# Mutations in an antibody Fv modelled against a tRNA sulfurtransferase rhodanese domain

The target was the rhodanese domain of tRNA sulfurtransferase from *Histophilus somni*.

Target (residues cited without a prefix): LSANEVILDIRSPEEVDDKPLEISGQNIILMPFYKLSSHFAELDQSKNYVLYCERGVMSKLQALYLREKGFDNVKVLNKIS

Starting Fv (heavy chain H:, light chain L:, each numbered sequentially): VH: QVQLQESGPGLVKPSETLSLTCTVSGFSITRFGVHWVRQAPGKGLEWLGVIYVDEPPTYNTPFTSRLTISVDTSKNQFSLKLSSVTAADTAVYYCARDEFLSFGHWGQGTLVTVSS VL: EIVLTQSPDFQSVTPKEKVTITCRASQSVSQNLHWYQQKPDQSPKLLIKHASESASGIPSRFSGSGSGTDFTLTINSLEAEDAATYYCQQSKGSSYTFGQGTKLEIK

Modelled complex:
Amino acid sequence: LSANEVILDIRSPEEVDDKPLEISGQNIILMPFYKLSSHFAELDQSKNYVLYCERGVMSKLQALYLREKGFDNVKVLNKIS
Amino acid sequence: QVQLQESGPGLVKPSETLSLTCTVSGFSITRFGVHWVRQAPGKGLEWLGVIYVDEPPTYNTPFTSRLTISVDTSKNQFSLKLSSVTAADTAVYYCARDEFLSFGHWGQGTLVTVSS
Amino acid sequence: EIVLTQSPDFQSVTPKEKVTITCRASQSVSQNLHWYQQKPDQSPKLLIKHASESASGIPSRFSGSGSGTDFTLTINSLEAEDAATYYCQQSKGSSYTFGQGTKLEIK
């Protein structure tokens, strides 16, 4: 993780409540995976987004979707611990 | 240039249906969600709901039985219908574009008064 | 439902002072918290998005901070034109909510 990356936590609100993601010094925005395609046009093309979910499967699928739609500044965050 | 404009009748009788449209320009209606927010005179902002094209709308819980939000992509219009209105529904009604979970562009608002 | 509680409800302030408005969420909203300014007879105007990011065209005297449940909007040196009502808004839940508002008046 770099300090200028924005983490999109794509878990459901319920999952976030059960296991909050806390990373000091990082910008974390909650964006459940089912809302991500609807917000594609709103992504800032000058920023680097890192998608997070607990197991990484949904994050990989959403990253592929974003790249297919033309947004290449996206990575997947592996499990933190 | 992104613009949203609300329109509809300014006066609605109790028990009838309030019906509003939000006409948009400067962006593709298929790429952004539009929210409805209202404000009773002298009161705060109250979120009503949102719709994205190709998705069912999401409504604020107290309004689920009375509120219908829809979109007509051929007219670049979003619509709001609120049934069984009372004086408590008197408010300025706004539409606003979802801009990555915030409301960066708002219509000017339209006052709807519910009165006999 | 996520309830946002602002403090104070009302404040009479002197120009050039630093003003702090707080917003407390009933549960964590991470950084999904946004601030709006509304002047009489006008639509709300986005000031701060995602807790701390200034919206386009917003004067640098406005700043936001916080994460989780406690958030602050700061006006570093108040100007007369800043007399308005300020609202916070969360976007974590499927239903968005606003705080009750904080009205600032000039002394």

All structures and effects on binding described here were computed, and none was measured experimentally.

## Design 1: L:p.Asn32Phe

Phenylalanine replaced L:Asn32 in CDR-L1, which lay against Leu30 and hydrogen-bonded to its backbone. Computed binding went down, and the starting Fv remained the working design. The variant had no reliable pose, but a ring unable to bond to the target's strand was a likely cause.

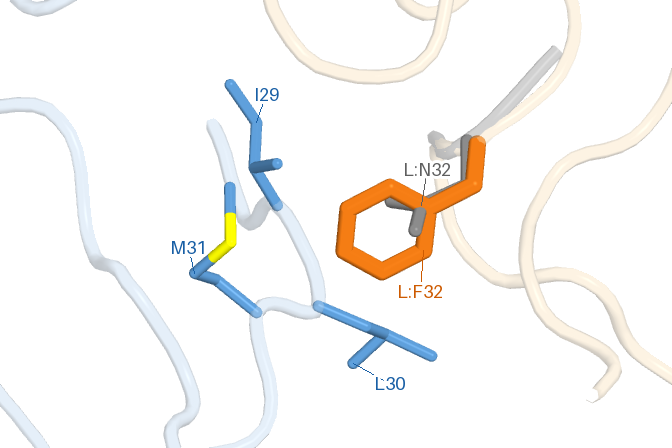
L:p.Asn32Phe overlaid on the earlier pose, with the old side chain gray, the new one orange, and target residues Ile29, Leu30 and Met31 blue. These views use one predicted model apiece and draw its polar contacts as dashes; some don't hold up in repeat predictions, and the text doesn't count them.

## Design 2: H:p.Tyr52Phe + L:p.Ser30Thr

H:Tyr52 (CDR-H2) contacted Ser38 and His39, hydrogen-bonding to the latter, while L:Ser30 (CDR-L1) touched Leu30 and bonded to the Ile28 backbone. Computed binding was essentially unchanged, and neither mutation was kept. H:Phe52 retained the packing, whereas L:Thr30 only grazed Val16 and Leu30. Both hydrogen bonds disappeared, suggesting that they contributed little or that their loss was offset.

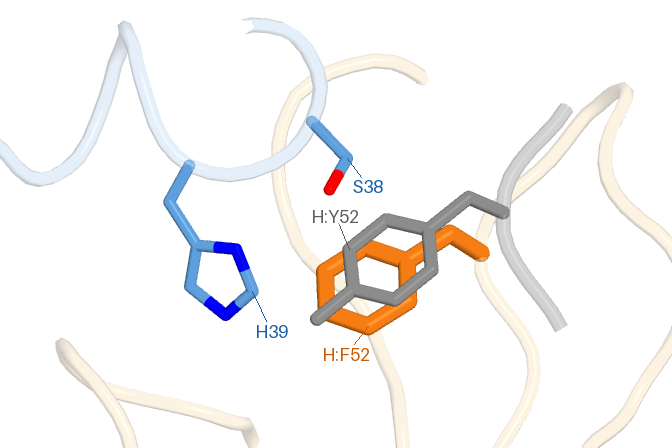
H:p.Tyr52Phe beside Ser38 and His39.

## Design 3: H:p.Tyr52His

H:Tyr52, the partner of Ser38 and His39, alone became histidine. The modelled interface improved, making this the working design. H:His52 contacted only Ser38, so no added contact explained the gain. A smaller polar ring may have fitted this helical surface more easily.

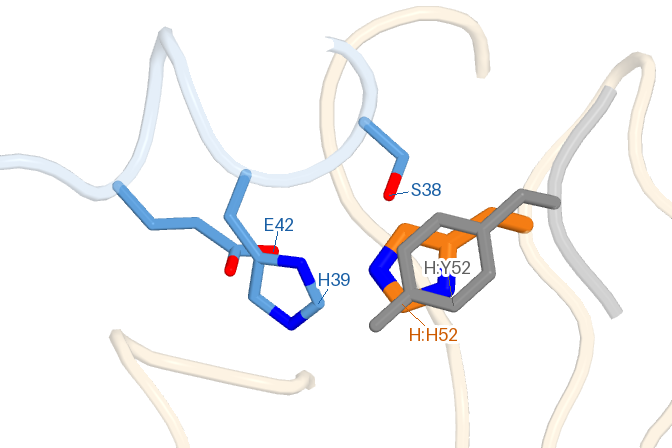
H:p.Tyr52His with Ser38, His39 and Glu42.

## Design 4: L:p.Val29Tyr + L:p.Ser30Asp

In CDR-L1, L:Val29 brushed Leu30, while L:Ser30 rested on it and bonded to the Ile28 backbone. Computed binding went down sharply, and the pair was discarded. No dependable pose emerged. Tyrosine's bulk might have distorted the loop, or aspartate's charge might have been unfavorable beside the target backbone.

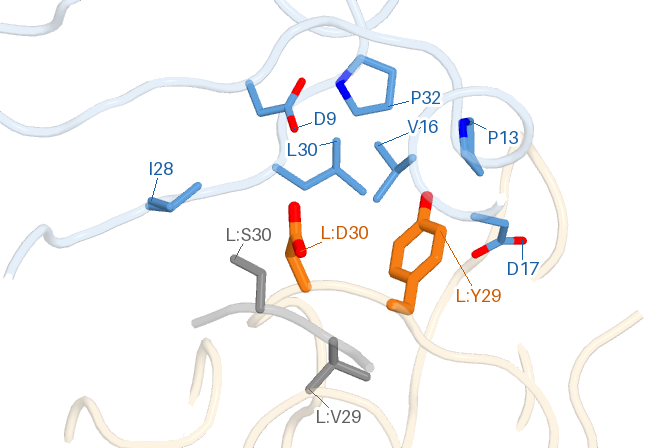
L:p.Val29Tyr + L:p.Ser30Asp with target residues including Asp17, Ile28 and Leu30.

## Design 5: H:p.Glu55Asp + H:p.Phe103Gln

H:Glu55 (CDR-H2) hydrogen-bonded to Ser38, and H:Phe103 (CDR-H3) had no lasting target contact. With both replaced, computed binding went up, and the pair was carried forward. The shorter H:Asp55 kept the Ser38 bond, while H:Gln103 also lacked a steady contact. New hydrogen bonds appeared elsewhere, from H:His52 to Glu42 and from L:Tyr96 to Lys35. The Fv may have settled differently against the helix, through either mutation or both.

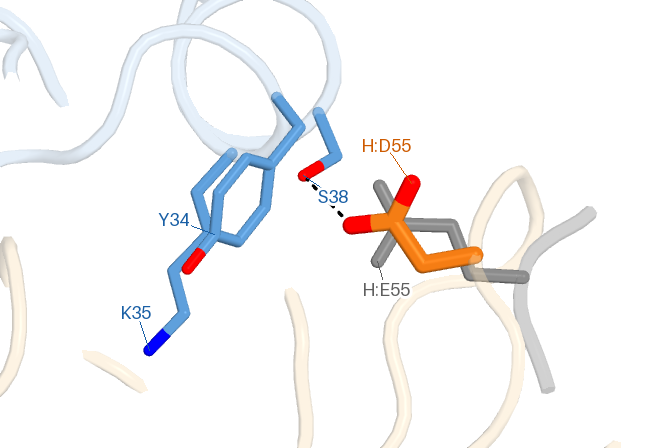
H:p.Glu55Asp near Tyr34, Lys35 and Ser38.

## Design 6: H:p.Asp55Asn + L:p.Asn32Arg

H:Asp55 bonded to Ser38, and L:Asn32 to the Leu30 backbone. The modelled interface deteriorated severely, leaving the working design unchanged. The variant could not be placed with confidence. Arginine was plausibly too long for the asparagine's site, although neutralizing H:Asp55 could also have mattered.

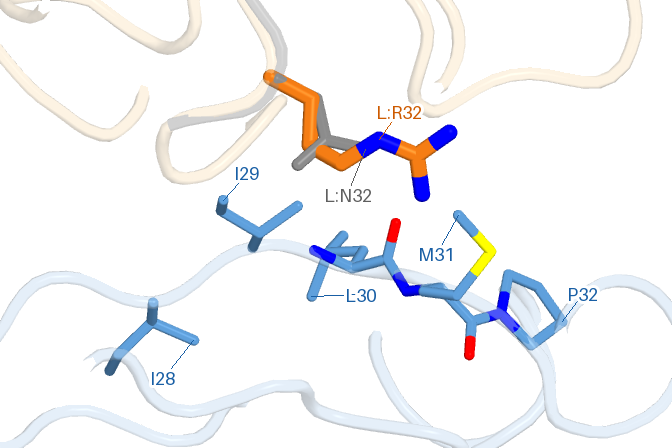
L:p.Asn32Arg superimposed on the earlier pose, alongside Ile28 through Pro32.

## Design 7: H:p.Phe100Arg

H:Phe100 in CDR-H3 nestled among Leu8, Met31, His39, Glu42 and Leu43, and its backbone bonded to Glu42. Arginine sent computed binding down steeply and was rejected. Its contacts could not be assigned, but placing a charge in this largely hydrophobic pocket was probably costly.

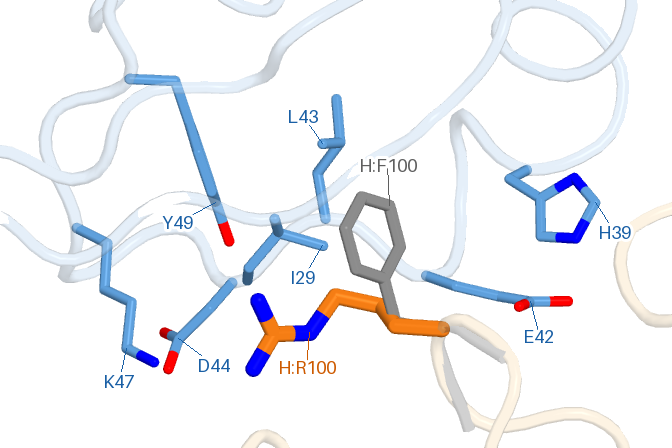
H:p.Phe100Arg laid onto the earlier pose, with target residues including Ile29, His39, Glu42 and Leu43.

## Design 8: H:p.Asp98Glu + H:p.Leu101Gln

In CDR-H3, H:Asp98 bonded to His39 and lay against the like-charged Glu42, while H:Leu101 contacted Met31 and His39. The modelled interface deteriorated, and both mutations were dropped. H:Glu98 kept the His39 bond, added packing there and stayed near Glu42. H:Gln101 touched Met31 and bonded to the Leu30 backbone but left His39, and the bond between L:Tyr96 and Lys35 vanished. The new polar contact may not have repaid these losses.

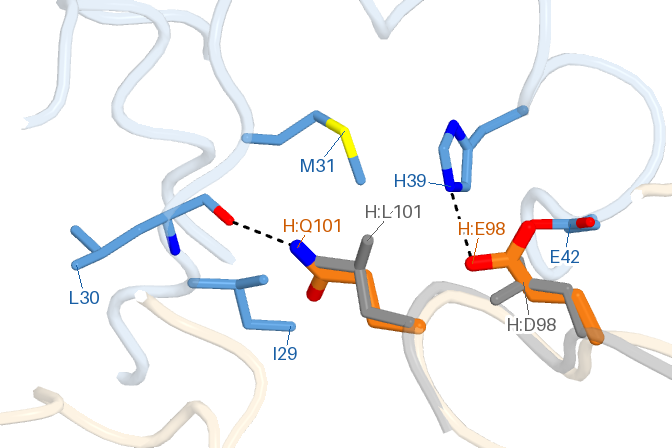
H:p.Asp98Glu + H:p.Leu101Gln with Ile29, Leu30, Met31, His39 and Glu42.

## Design 9: H:p.Arg31Phe + L:p.Glu53Tyr

H:Arg31 (CDR-H1) rested on Ala41, and L:Glu53 (CDR-L2) formed a salt bridge with Lys47 near the acidic Asp44. Computed binding went down markedly, so the working design stood. No trustworthy pose was obtained. Tyrosine could not have preserved the salt bridge, a possible cause that was not separated from the loss of arginine.

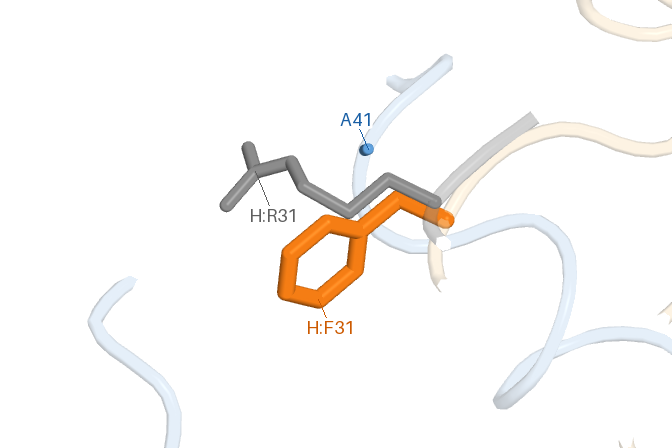
H:p.Arg31Phe overlaid on the earlier pose beside Ala41.

## Design 10: H:p.Phe32Asn

The ring of H:Phe32 (CDR-H1) covered Ala41 and Glu42. With asparagine there, the modelled interface deteriorated greatly, and phenylalanine was retained. The variant's placement was uncertain, but a small amide presumably could not supply the same broad surface against the helix.

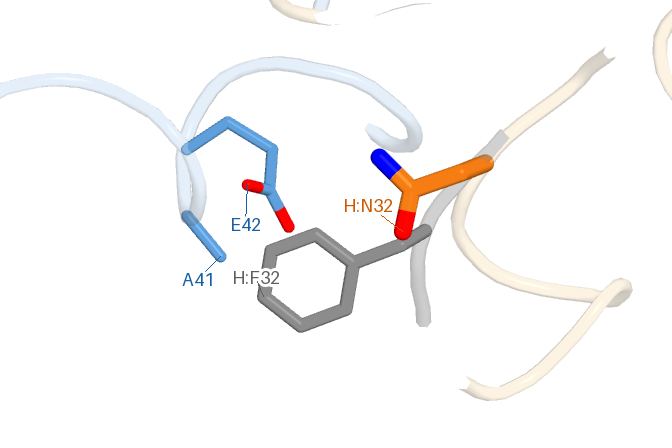
H:p.Phe32Asn next to Ala41 and Glu42.

## Design 11: H:p.Arg31Lys + L:p.Asn32Leu

H:Arg31 touched Ala41, while L:Asn32 held Leu30 through packing and a bond to its backbone. Computed binding went far down, and neither mutation was adopted. There was no reliable pose to inspect. Lysine preserved the charge, whereas leucine resembled asparagine in size but could not hydrogen-bond. Together with design 1, this pointed toward the lost amide without clearing the lysine.

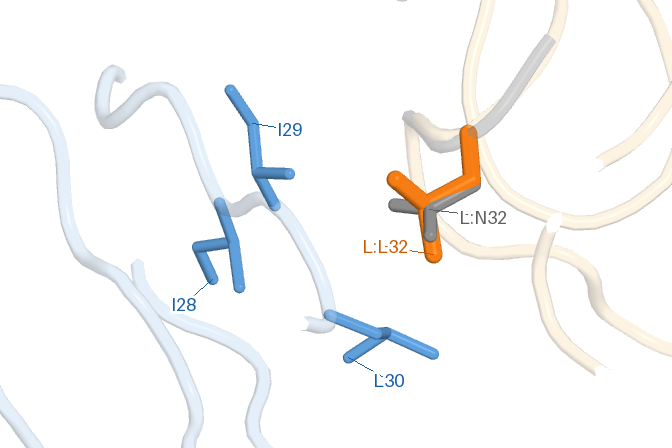
L:p.Asn32Leu superimposed on the earlier pose, with Ile28, Ile29 and Leu30.

## Design 12: H:p.Thr58Asp + L:p.Ser94Gly

Neither H:Thr58 (CDR-H2) nor L:Ser94 (CDR-L3) contacted the target consistently. The modelled interface improved, and both mutations entered the working design. H:Asp58 formed a salt bridge with Lys35, which L:Gly94 lightly touched. Meanwhile, L:Tyr96 lost its Lys35 bond and H:Leu101 its His39 contact. The charge pair probably outweighed these losses, with glycine perhaps making room for the lysine.

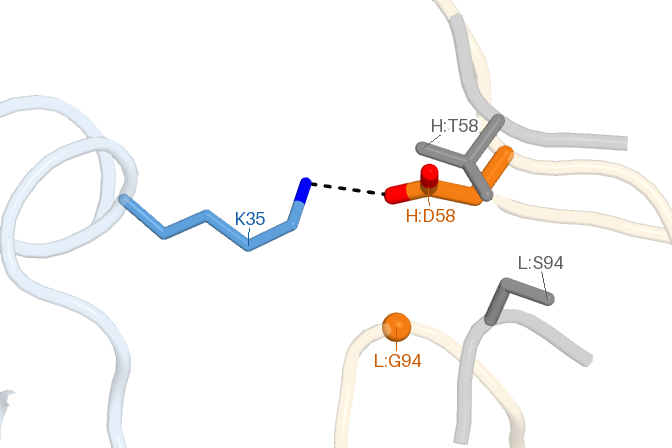
H:p.Thr58Asp + L:p.Ser94Gly with Lys35.

## Design 13: H:p.Phe100Tyr + H:p.Leu101Met

H:Phe100 sat among Leu8, Ile29, Met31, His39, Glu42 and Leu43, and H:Leu101 leaned on Met31. Computed binding went down sharply, and the pair was set aside. H:Tyr100 gained packing on Leu30 and a bond to its backbone but lost packing on Leu8 and Glu42, while H:Met101 merely skimmed Leu30. H:Arg31 gained a bond to the Ala41 backbone, yet L:Ser30 lost its Ile28 and Leu30 contacts, and L:Gln31 its Asn27 bond. Accommodating the hydroxyl, the methionine or both may have displaced CDR-L1.

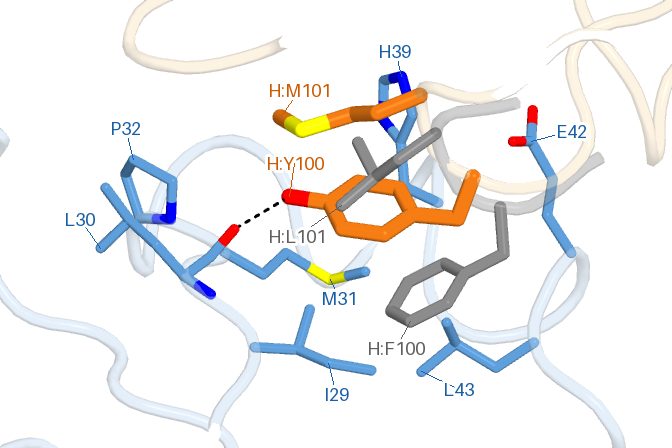
H:p.Phe100Tyr + H:p.Leu101Met with Ile29 through Pro32, His39, Glu42 and Leu43.

## Design 14: H:p.Phe32Ile + L:p.His50Gly

H:Phe32 lay over Ala41 and Glu42, and L:His50 (CDR-L2) against Ile29. A large deterioration of the modelled interface followed, and the working design was kept. No pose could be trusted. Removing both rings likely cost packing on the helix and the strand, in unknown proportions.

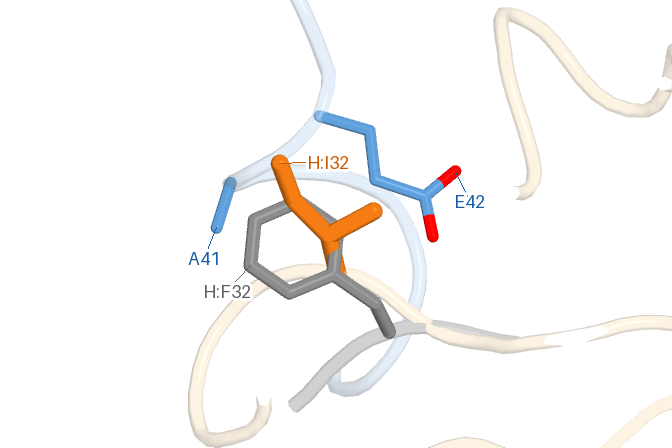
H:p.Phe32Ile beside Ala41 and Glu42.

## Design 15: H:p.Glu99Asn + L:p.Ser30Phe

H:Glu99 (CDR-H3) made marginal contact with Glu42, while L:Ser30 touched Leu30 and bonded to the Ile28 backbone. Computed binding went down, and the mutations were not retained. H:Asn99 still grazed Glu42, and L:Phe30 contacted Val16, Pro20 and Leu30 without the hydrogen bond. Because design 2 had lost that bond at no net cost, the ring's bulk or the heavy-chain mutation may have been responsible.

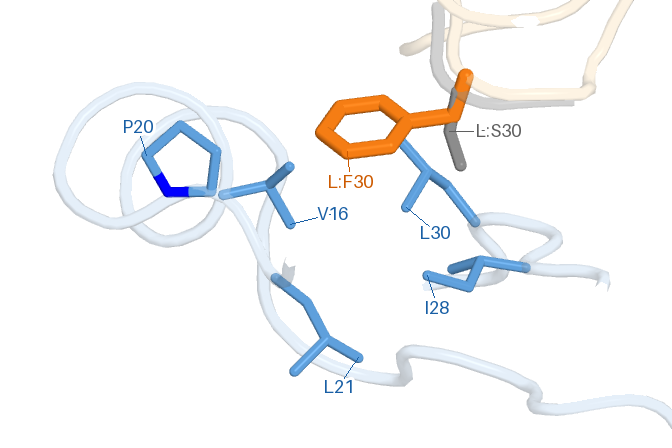
L:p.Ser30Phe with Val16, Pro20, Leu21, Ile28 and Leu30.

## Design 16: H:p.Asp98Tyr + L:p.Ser52Arg

H:Asp98 lay against the similarly charged Glu42, and L:Ser52 (CDR-L2) scarcely reached Asn27. The modelled interface deteriorated strongly, and both mutations were rejected. H:Tyr98 only brushed Glu42, while L:Arg52 bonded to Asn27. H:Phe32 and H:Gly33 lost their Glu42 contacts, and H:Arg31 moved from Ala41 to Phe71. H:Asp54 gained a salt bridge with Lys69, and H:Phe100 a bond between its backbone and that of Glu42. This suggested a shifted pose that pulled CDR-H1 off the helix, outweighing any relief of charge repulsion.

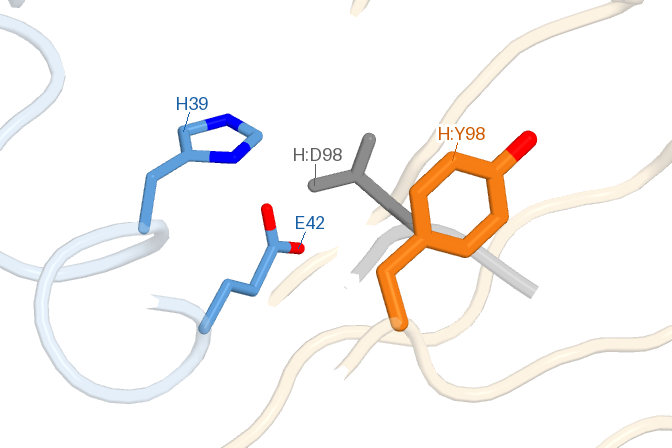
H:p.Asp98Tyr near His39 and Glu42.

## Retained mutations: H:p.Tyr52His + H:p.Glu55Asp + H:p.Thr58Asp + H:p.Phe103Gln + L:p.Ser94Gly

Design 12 was the best overall. Its computed binding was far above that of the starting Fv, and its interface was predicted with moderate confidence.

Final Fv: VH: QVQLQESGPGLVKPSETLSLTCTVSGFSITRFGVHWVRQAPGKGLEWLGVIHVDDPPDYNTPFTSRLTISVDTSKNQFSLKLSSVTAADTAVYYCARDEFLSQGHWGQGTLVTVSS VL: EIVLTQSPDFQSVTPKEKVTITCRASQSVSQNLHWYQQKPDQSPKLLIKHASESASGIPSRFSGSGSGTDFTLTINSLEAEDAATYYCQQSKGGSYTFGQGTKLEIK

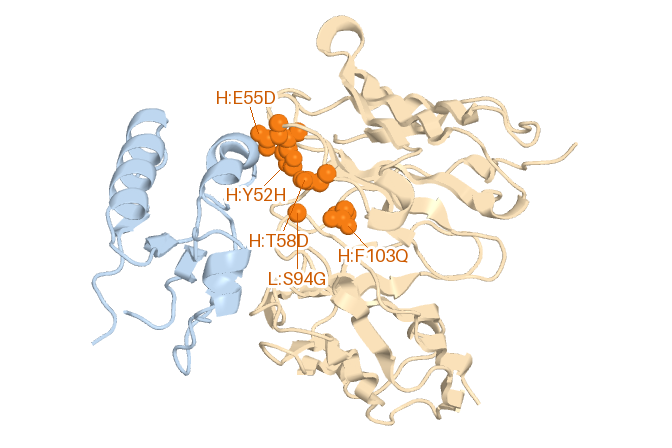
The final complex, with the target pale blue, the Fv pale orange and side chains differing from the start as orange spheres.

The predictions favored a hydrophobic center, with phenylalanine at H:100 in the pocket lined by Leu8, Ile29, Met31 and Leu43, and another at H:32 over Ala41 and Glu42. They also favored asparagine at L:32, bonded to the Leu30 backbone. Single mutations supported all three preferences. H:Leu101, L:His50, a small residue at L:30 and the salt bridge from L:Glu53 to Lys47 had support only from paired mutations. The bonds from L:Gln31 to Asn27 and Ile28, and the bridge from L:Lys92 to Asp17, were not probed directly.

Every predicted gain involved a compact polar residue in CDR-H2 facing the target helix: histidine at H:52, which ultimately bonded to His39 and Glu42, aspartate at H:55 for Ser38, and aspartate at H:58 for Lys35. Each aspartate arrived with a partner mutation that may have shared the credit.

The predictions disfavored charge in the H:Phe100 pocket, loss of the H:Phe32 ring, replacement of the L:Asn32 amide and, less certainly, added bulk in CDR-L1 or at H:98. They tended to favor preserving the central packing over trading it for new hydrogen bonds.